# Tuning a minibinder against a Comamonas Rieske protein

The target was a Rieske domain-containing protein from Comamonas, possibly a single domain of it. Its binding site combined several loops with a helical stretch, and the binder, 67 residues long, met it with a helix and a four-stranded sheet.

Target sequence: MTQWIEAIRLAELPEGSMRAINVGNVEVLLTHVDGSIHAVGNRCGHMNASLAEGALVGHVVTCAFHSARFDVTTGRKVSDAVVLPPPGIEKAPAEMLPYLQKAGRLSAPIRTHDCPRYDVMVDGEMIKVCI

Starting binder: SALREFKAFVRDIMRSGKLVEEMITDEGNTLQTYEYDMPDTGETYIADIILVPGDPEPVLIGMRKRQ

Predicted starting complex, target first:
Amino acid sequence: MTQWIEAIRLAELPEGSMRAINVGNVEVLLTHVDGSIHAVGNRCGHMNASLAEGALVGHVVTCAFHSARFDVTTGRKVSDAVVLPPPGIEKAPAEMLPYLQKAGRLSAPIRTHDCPRYDVMVDGEMIKVCI
Amino acid sequence: SALREFKAFVRDIMRSGKLVEEMITDEGNTLQTYEYDMPDTGETYIADIILVPGDPEPVLIGMRKRQ
Repeated sequence: MTQWIEAIRLAELPEGSMRAINVGNVEVLLTHVDGSIHAVGNRCGHMNASLAEGALVGHVVTCAFHSARFDVTTGRKVSDAVVLPPPGIEKAPAEMLPYLQKAGRLSAPIRTHDCPRYDVMVDGEMIKVCI
Repeated sequence: SALREFKAFVRDIMRSGKLVEEMITDEGNTLQTYEYDMPDTGETYIADIILVPGDPEPVLIGMRKRQ
């Protein structure tokens, strides 16, 4: 992290909101929580979805794809992604069991990684991020 | 059979859905995520499919209605 780069104006990020923006070559999720601005990598550590398309509640962002949750103040994973089986699979005939067992084995090792965190400051009315 | 029909459904997701993300897992498999509109309802789903090198059978590992 070697330089401060202008991101967006503070007025463009109201309290309780989040926004994805490119800062230099890095896609950053900016959040405004309890009067403080935070910056983390915008790509979900599970399957690379944009976290800005998810939901922010308090300081926790939930990824829209598989509900992985991250603390926006640290970038750390709060909870793992949830991969839900297809609707109606509970009624599947027994002949599908080997397929479903294979799907489970292939799904089980997929990991959710922490997102990187970036230092942020507000300089006058401008949000700056350290890349 | 139910299995054959399910496999055809998985291939329909890949043929007519929109590939929105793709990555290589730590295990060396290809993990694809599709947006797929159910033909009968028009409802959009997020579907996750794994491709294993050397195995022609795609494997649907997750599917849920888009939030």

The binder's sheet lay against target Met47, Phe65, His66 and Leu106, while its helix met target Met96 and Tyr99. Each design was built on the running best and compared with it. All structures and binding effects here were computed rather than measured, so they may be mistaken.

## The sheet and the target loops

I'd call L51I neutral for predicted binding. Neither leucine nor isoleucine at this position in the binder's third strand kept a consistent contact with the target. A new hydrogen bond from binder Glu21 to target Asn48 brought no evident benefit, and the starting binder remained the running best.

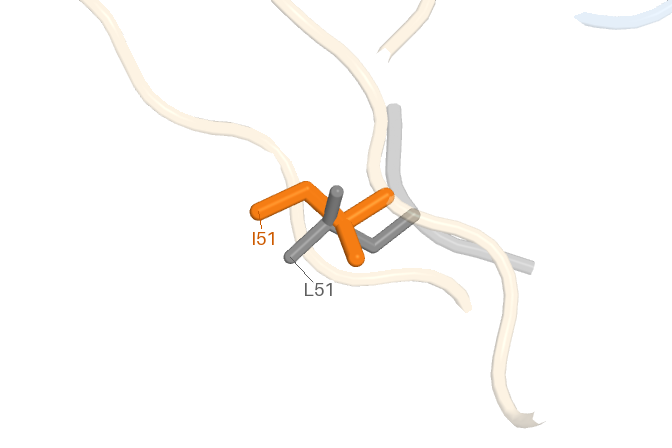
L51I, with no target residue near enough to draw; close-ups show the old side chain in gray, the new one in orange and target residues in blue. Throughout, dashed lines are the polar contacts of just the one model drawn; the text follows the consensus of the predictions, so the two can differ.

If E21L were made, the prediction said, binding would be greatly improved. In the binder's first strand, Glu21 had formed a salt bridge with target Arg43 and rested against Asn48. Leucine instead touched target Met47, Ala49 and Phe65. My reading is that removing a charge from beside this greasy patch was worth more than the salt bridge. This design became the running best.

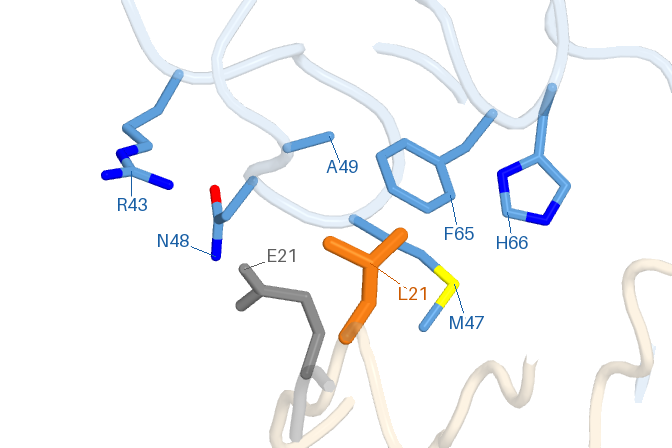
E21L with target Arg43, Met47, Asn48, Ala49 and Phe65.

Were the binder to take on T33V, the expected result would be a large loss of binding. Thr33, in the binder's second strand, lay against target His66 in the running best, whereas valine leaned on Phe65. Other contacts formed nearby, but binder Leu31 lost target Ile110. The two side chains are similar in size, so the hydroxyl may have mattered, although the contacts didn't show how.

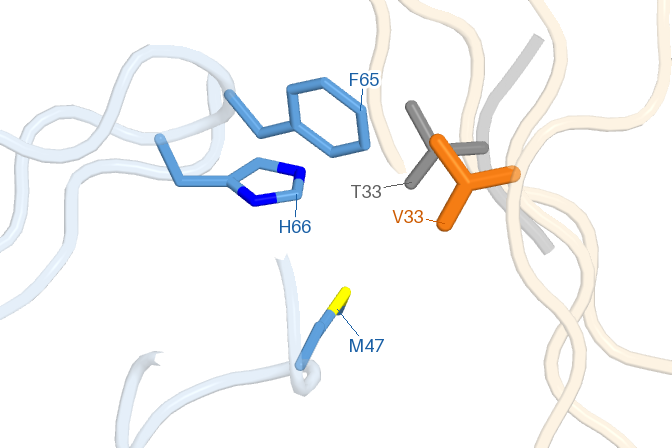
T33V with target Met47, Phe65 and His66.

Under R66K, the modelled interface became neither stronger nor weaker. Arg66, near the binder's C terminus, only grazed target Ala64 and Phe65, and lysine made no lasting contact, so there was apparently little to lose.

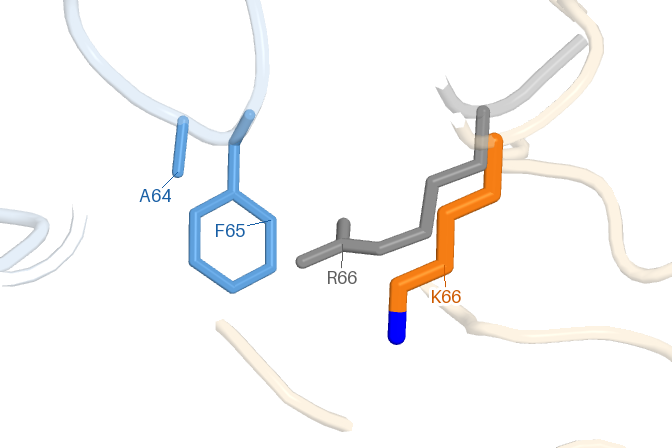
R66K near target Ala64 and Phe65.

The L21K substitution sharply reduced predicted affinity. Lysine kept target Ala49 and picked up Asn48, but gave up Met47 and Phe65 and put its positive charge near Arg43. Binder Leu31 also lost target Ile110. Repulsion and the return of a charge to the nonpolar patch probably both hurt.

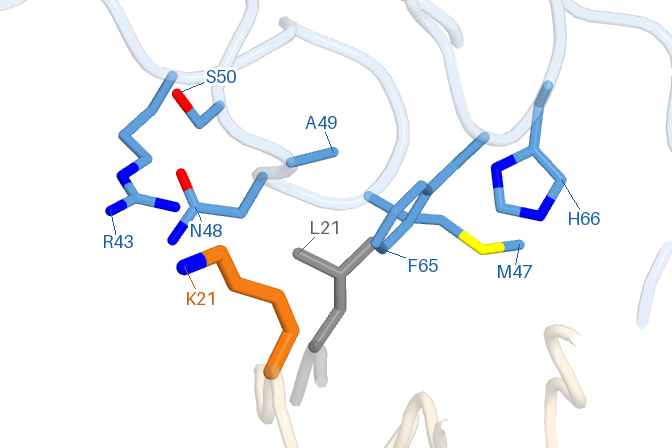
L21K with target Arg43, Met47, Asn48, Ala49 and Phe65.

## The target's helical stretch and Met47 loop

I'd call D55E neutral for computed binding. Asp55, in a binder loop, formed a salt bridge with target Lys102, and glutamate preserved it. The loop and the flexible lysine presumably accommodated the extra methylene.

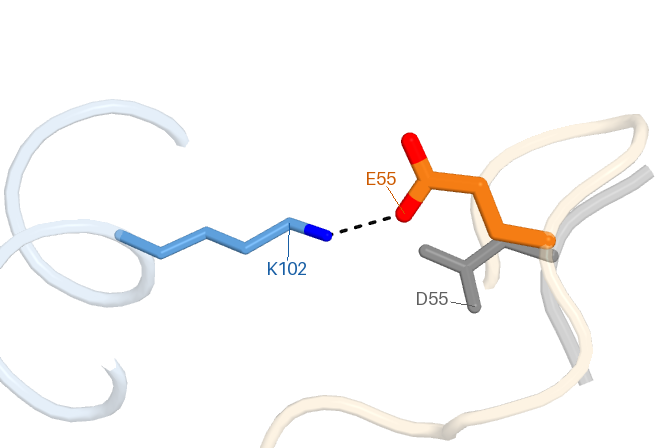
D55E beside target Lys102.

If L31R+R66K were made, binding would be expected to suffer. Leu31, in the binder's second strand, lay against target Met47 and Ile110. Arginine kept both and added a hydrogen bond to target His46, while binder Lys66 again made no stable contact. Since R66K alone had been neutral, I suspect the arginine, whose hydrogen bond may not have repaid the cost of placing a charge between nonpolar side chains.

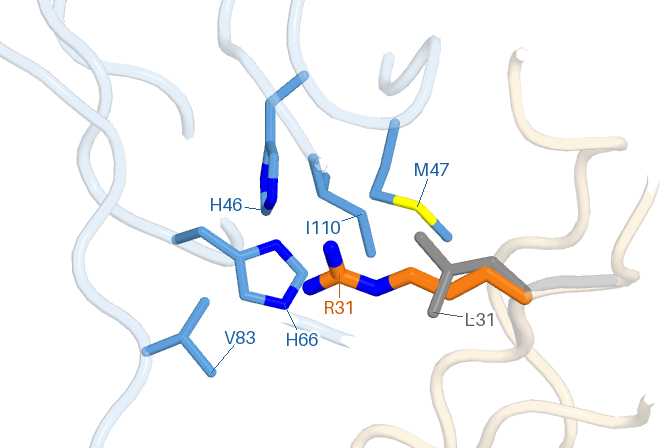
L31R with target His46, Met47 and Ile110.

Were the binder to take on L3W, the predicted result would be essentially no change in binding. On the binder's helix, tryptophan kept leucine's contacts with target Met96 and Tyr99 but lost the packing and backbone hydrogen bond with Glu95. Binder Ala2 also lost its bond to that glutamate, and binder Lys7 and Val59 came away from target Tyr99. The larger ring may have compensated.

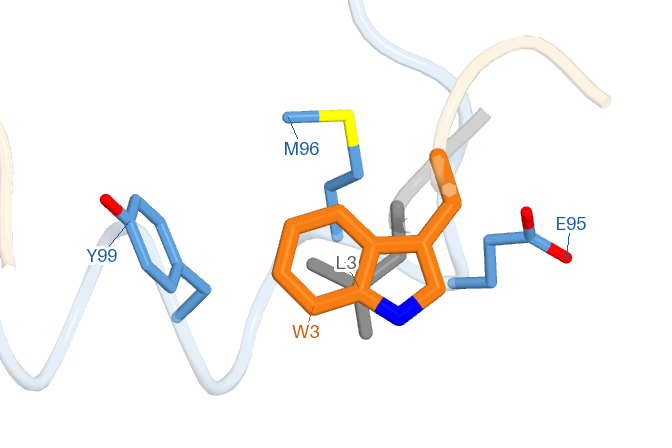
L3W with target Glu95, Met96 and Tyr99.

Under L21H, the modelled interface became much weaker. Histidine touched target Met47 and Asn48 and hydrogen-bonded to the Met47 backbone, but leucine's contacts with Ala49 and Phe65 disappeared. Binder Leu31 again lost target Ile110. Even a polar side chain that found a partner seemed a poor match here.

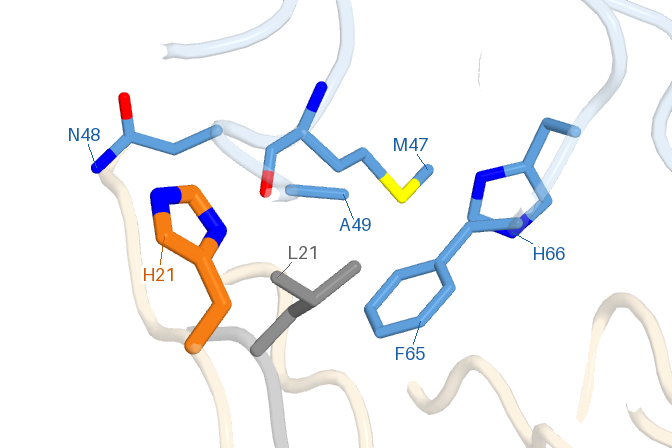
L21H with target Met47, Asn48, Ala49 and Phe65.

The D55N+R66K substitutions were neutral with respect to predicted affinity. Binder Asn55 merely brushed target Lys102, where aspartate had made a salt bridge, and binder Lys66 again found no steady partner. That bridge apparently contributed little, as is common when water can solvate both charges. The running best still carried only E21L.

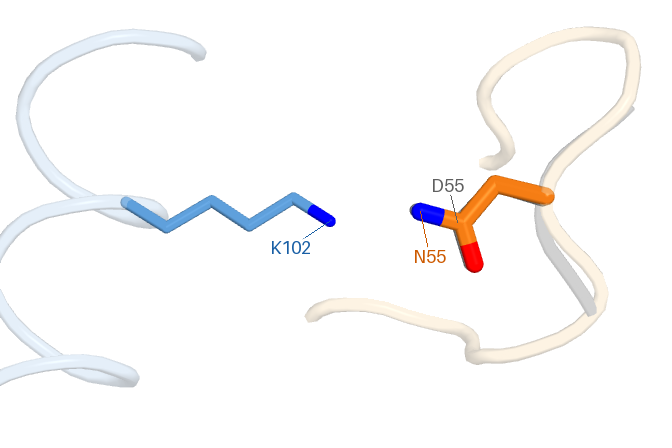
D55N beside target Lys102.

## Strand contacts across the site

I'd call E35F+R64Q a winner for predicted binding. In the binder's second strand, Glu35 had hardly reached target Phe65, whereas phenylalanine packed against it, as binder Thr33 now did too. In the fourth strand, binder Gln64 kept arginine's contact with target Leu84 and added hydrogen bonds to the backbones of Val82 and Leu84. Aromatic packing and an amide paired with the main chain were both plausible gains, but neither substitution was tested alone. Both went into the new running best.

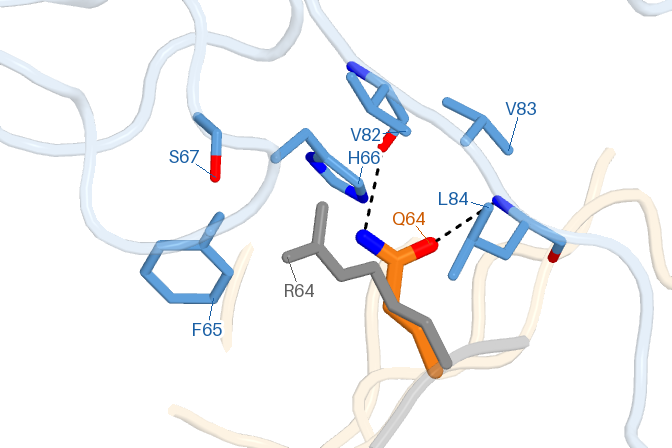
R64Q with target Phe65, His66, Val82, Val83 and Leu84.

If M23Q+E27I were made, computed binding would be more or less untouched. Gln23, in the binder's first strand, kept methionine's contact with target Met47 and added a hydrogen bond to its backbone. In the following binder loop, Ile27 lost glutamate's contact with target Pro109. The effects may have cancelled or both been small, and neither substitution was kept.

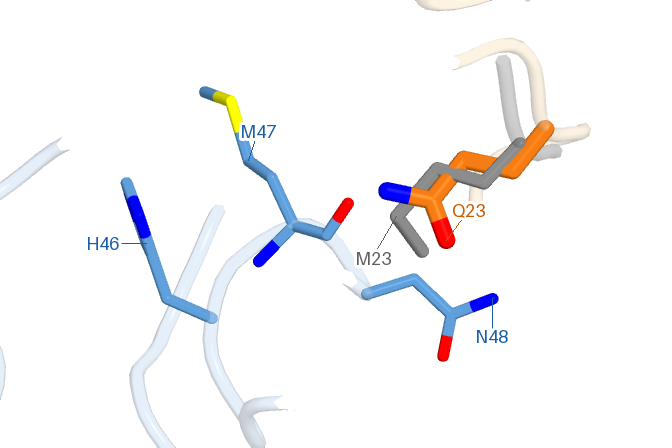
M23Q with target His46, Met47 and Asn48.

Were the binder to take on L21A+I61L, the expected result would be about the same binding. Binder Ala21 only skimmed target Met47, Asn48 and Phe65, while binder Glu22 gained a backbone hydrogen bond to that asparagine. Leu61, in the binder's fourth strand, touched target Ala103 and Ser107 just as isoleucine had. This suggested that avoiding polarity at position 21 mattered more than bulk, though the other changes could have masked a cost. The running best stayed as it was.

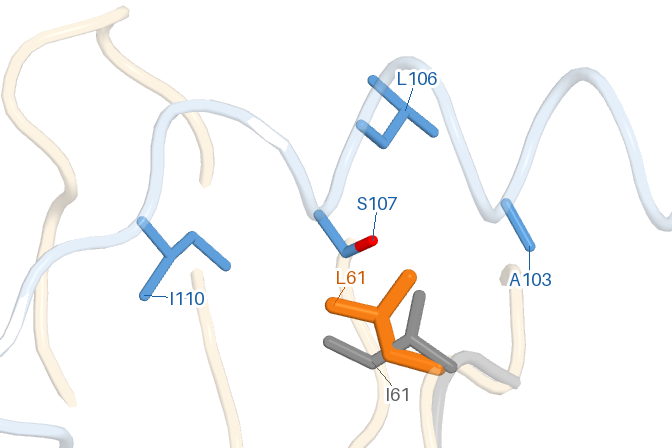
I61L with target Ala103, Leu106, Ser107 and Ile110.

## The first hairpin and the binder's helix

Under Q32R, the predicted interface was neither stronger nor weaker. Both side chains at this second-strand position made only glancing contact with target Met47, which probably explained why a charge was tolerated.

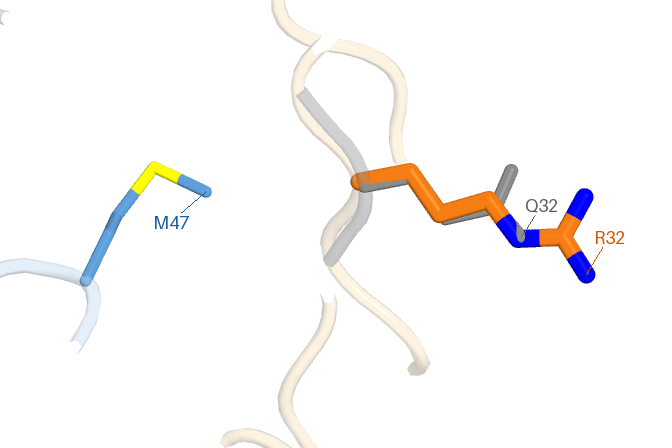
Q32R near target Met47.

The K7Q+L31K substitutions reduced computed affinity. On the binder's helix, Gln7 retained little of lysine's contact with target Tyr99. Binder Lys31 behaved like the earlier arginine, keeping target Met47 and Ile110 and hydrogen-bonding to His46. That resemblance pointed to the charge at position 31, but K7Q could have shared the blame.

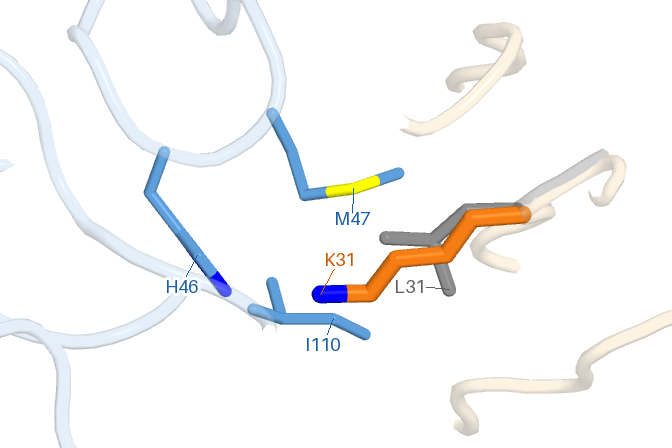
L31K with target His46, Met47 and Ile110.

I'd call D26Y neutral for modelled binding. Asp26, in a binder loop, scarcely reached target His113, and tyrosine found nothing on the target to settle against.

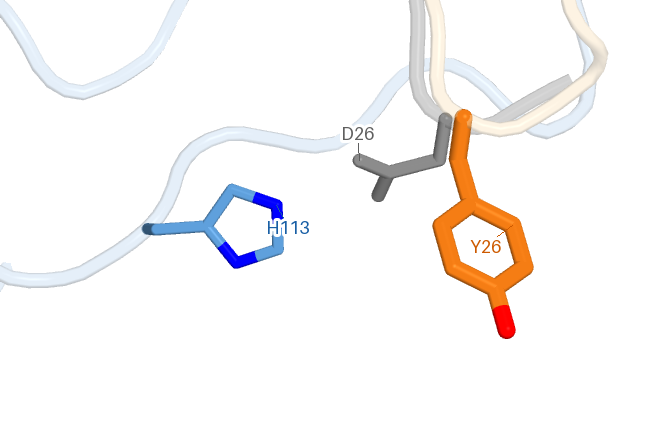
D26Y near target His113.

## The sheet from target His66 to Tyr99

If L31I+T33Y were made, predicted binding would be badly compromised. Binder Ile31 kept target Met47 but lost Ile110. Binder Tyr33 spread over target Met47, Phe65 and His66, where threonine had touched just Phe65. Meanwhile, binder Gln64 traded its hydrogen bond to the target Val82 backbone for one to His66. The bulky ring may have shifted how the sheet sat, although the substitutions weren't tested separately.

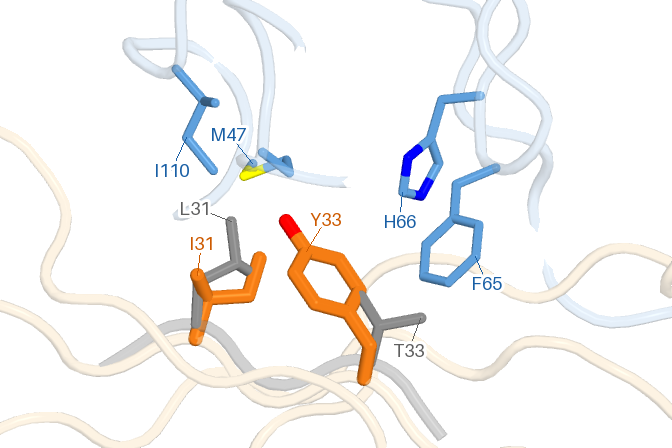
L31I+T33Y with target Met47, Phe65, His66 and Ile110.

Were the binder to take on D48Q, the computed result would be a loss of binding. Asp48, in the binder's third strand, touched and hydrogen-bonded to target His66. Glutamine did the same and also reached target Met47. Further contacts formed elsewhere, yet binder Leu31 lost target Ile110. The shorter, charged aspartate may have suited the histidine better while leaving nearby packing undisturbed.

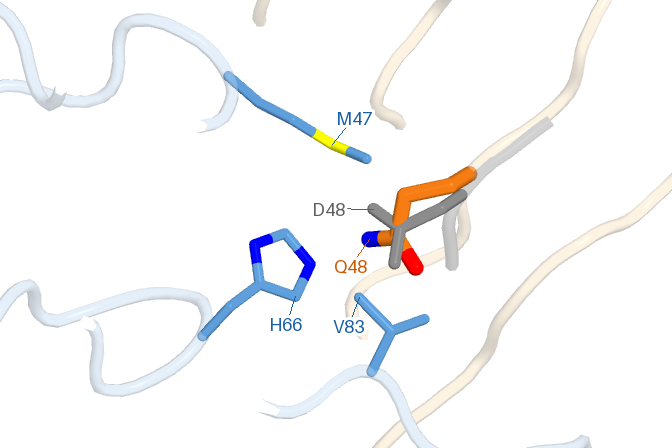
D48Q with target Met47, His66 and Val83.

Under V59W, the modelled interface stayed about as strong as before. In the binder's fourth strand, tryptophan kept valine's contacts with target Tyr99, Lys102 and Leu106 but lost Ala103. Binder Glu57 gained target Tyr99 while binder Phe6 lost target Ile89, so the added bulk seemed only to redistribute contacts.

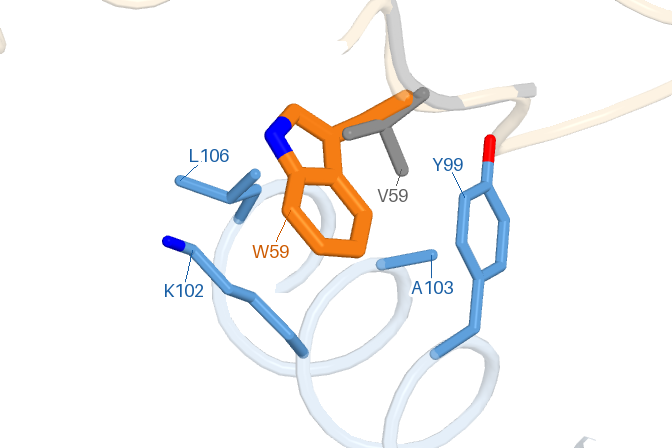
V59W with target Tyr99, Lys102, Ala103 and Leu106.

## The whole interface

The best design overall carried E21L+E35F+R64Q. It was predicted to bind far better than the starting binder, and its interface was modelled with confidence.

Final binder: SALREFKAFVRDIMRSGKLVLEMITDEGNTLQTYFYDMPDTGETYIADIILVPGDPEPVLIGMQKRQ

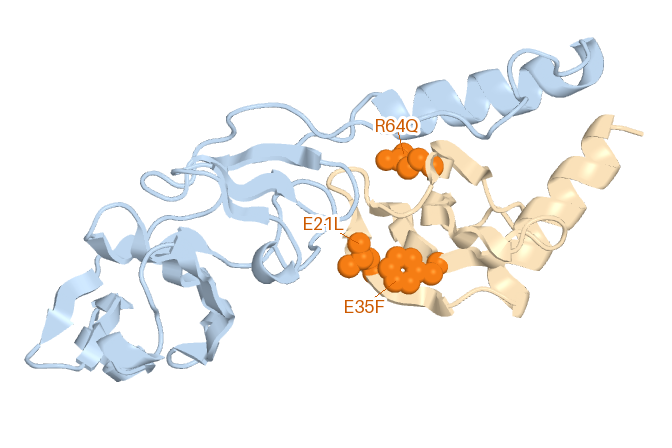
The final complex, with the target in pale blue, the binder in pale orange and the side chains changed by E21L+E35F+R64Q as orange spheres.

The predictions favored a nonpolar surface over target Met47, Ala49 and Phe65. Leucine at binder position 21 supplied it, and alanine was tolerated alongside I61L. They also favored binder Phe35 and Gln64 as a pair, presenting a ring to target Phe65 and an amide to the backbone of target Val82 and Leu84. Nearby, the binder did best keeping nonpolar Leu31, small polar Thr33 and acidic Asp48. Every design that lost the contact between binder position 31 and target Ile110 fared worse.

Along the target's helical stretch, the models placed the binder's hydrophobic Leu3, Phe6, Val59 and Ile61, with no gain from tryptophan at 3 or 59 and no evident need for the salt bridge at 55. On these predictions, I'd avoid charged or polar side chains at binder position 21, valine at 33 and glutamine at 48, and probably also a positive charge at 31 or a large ring at 33, even where they offer an extra contact.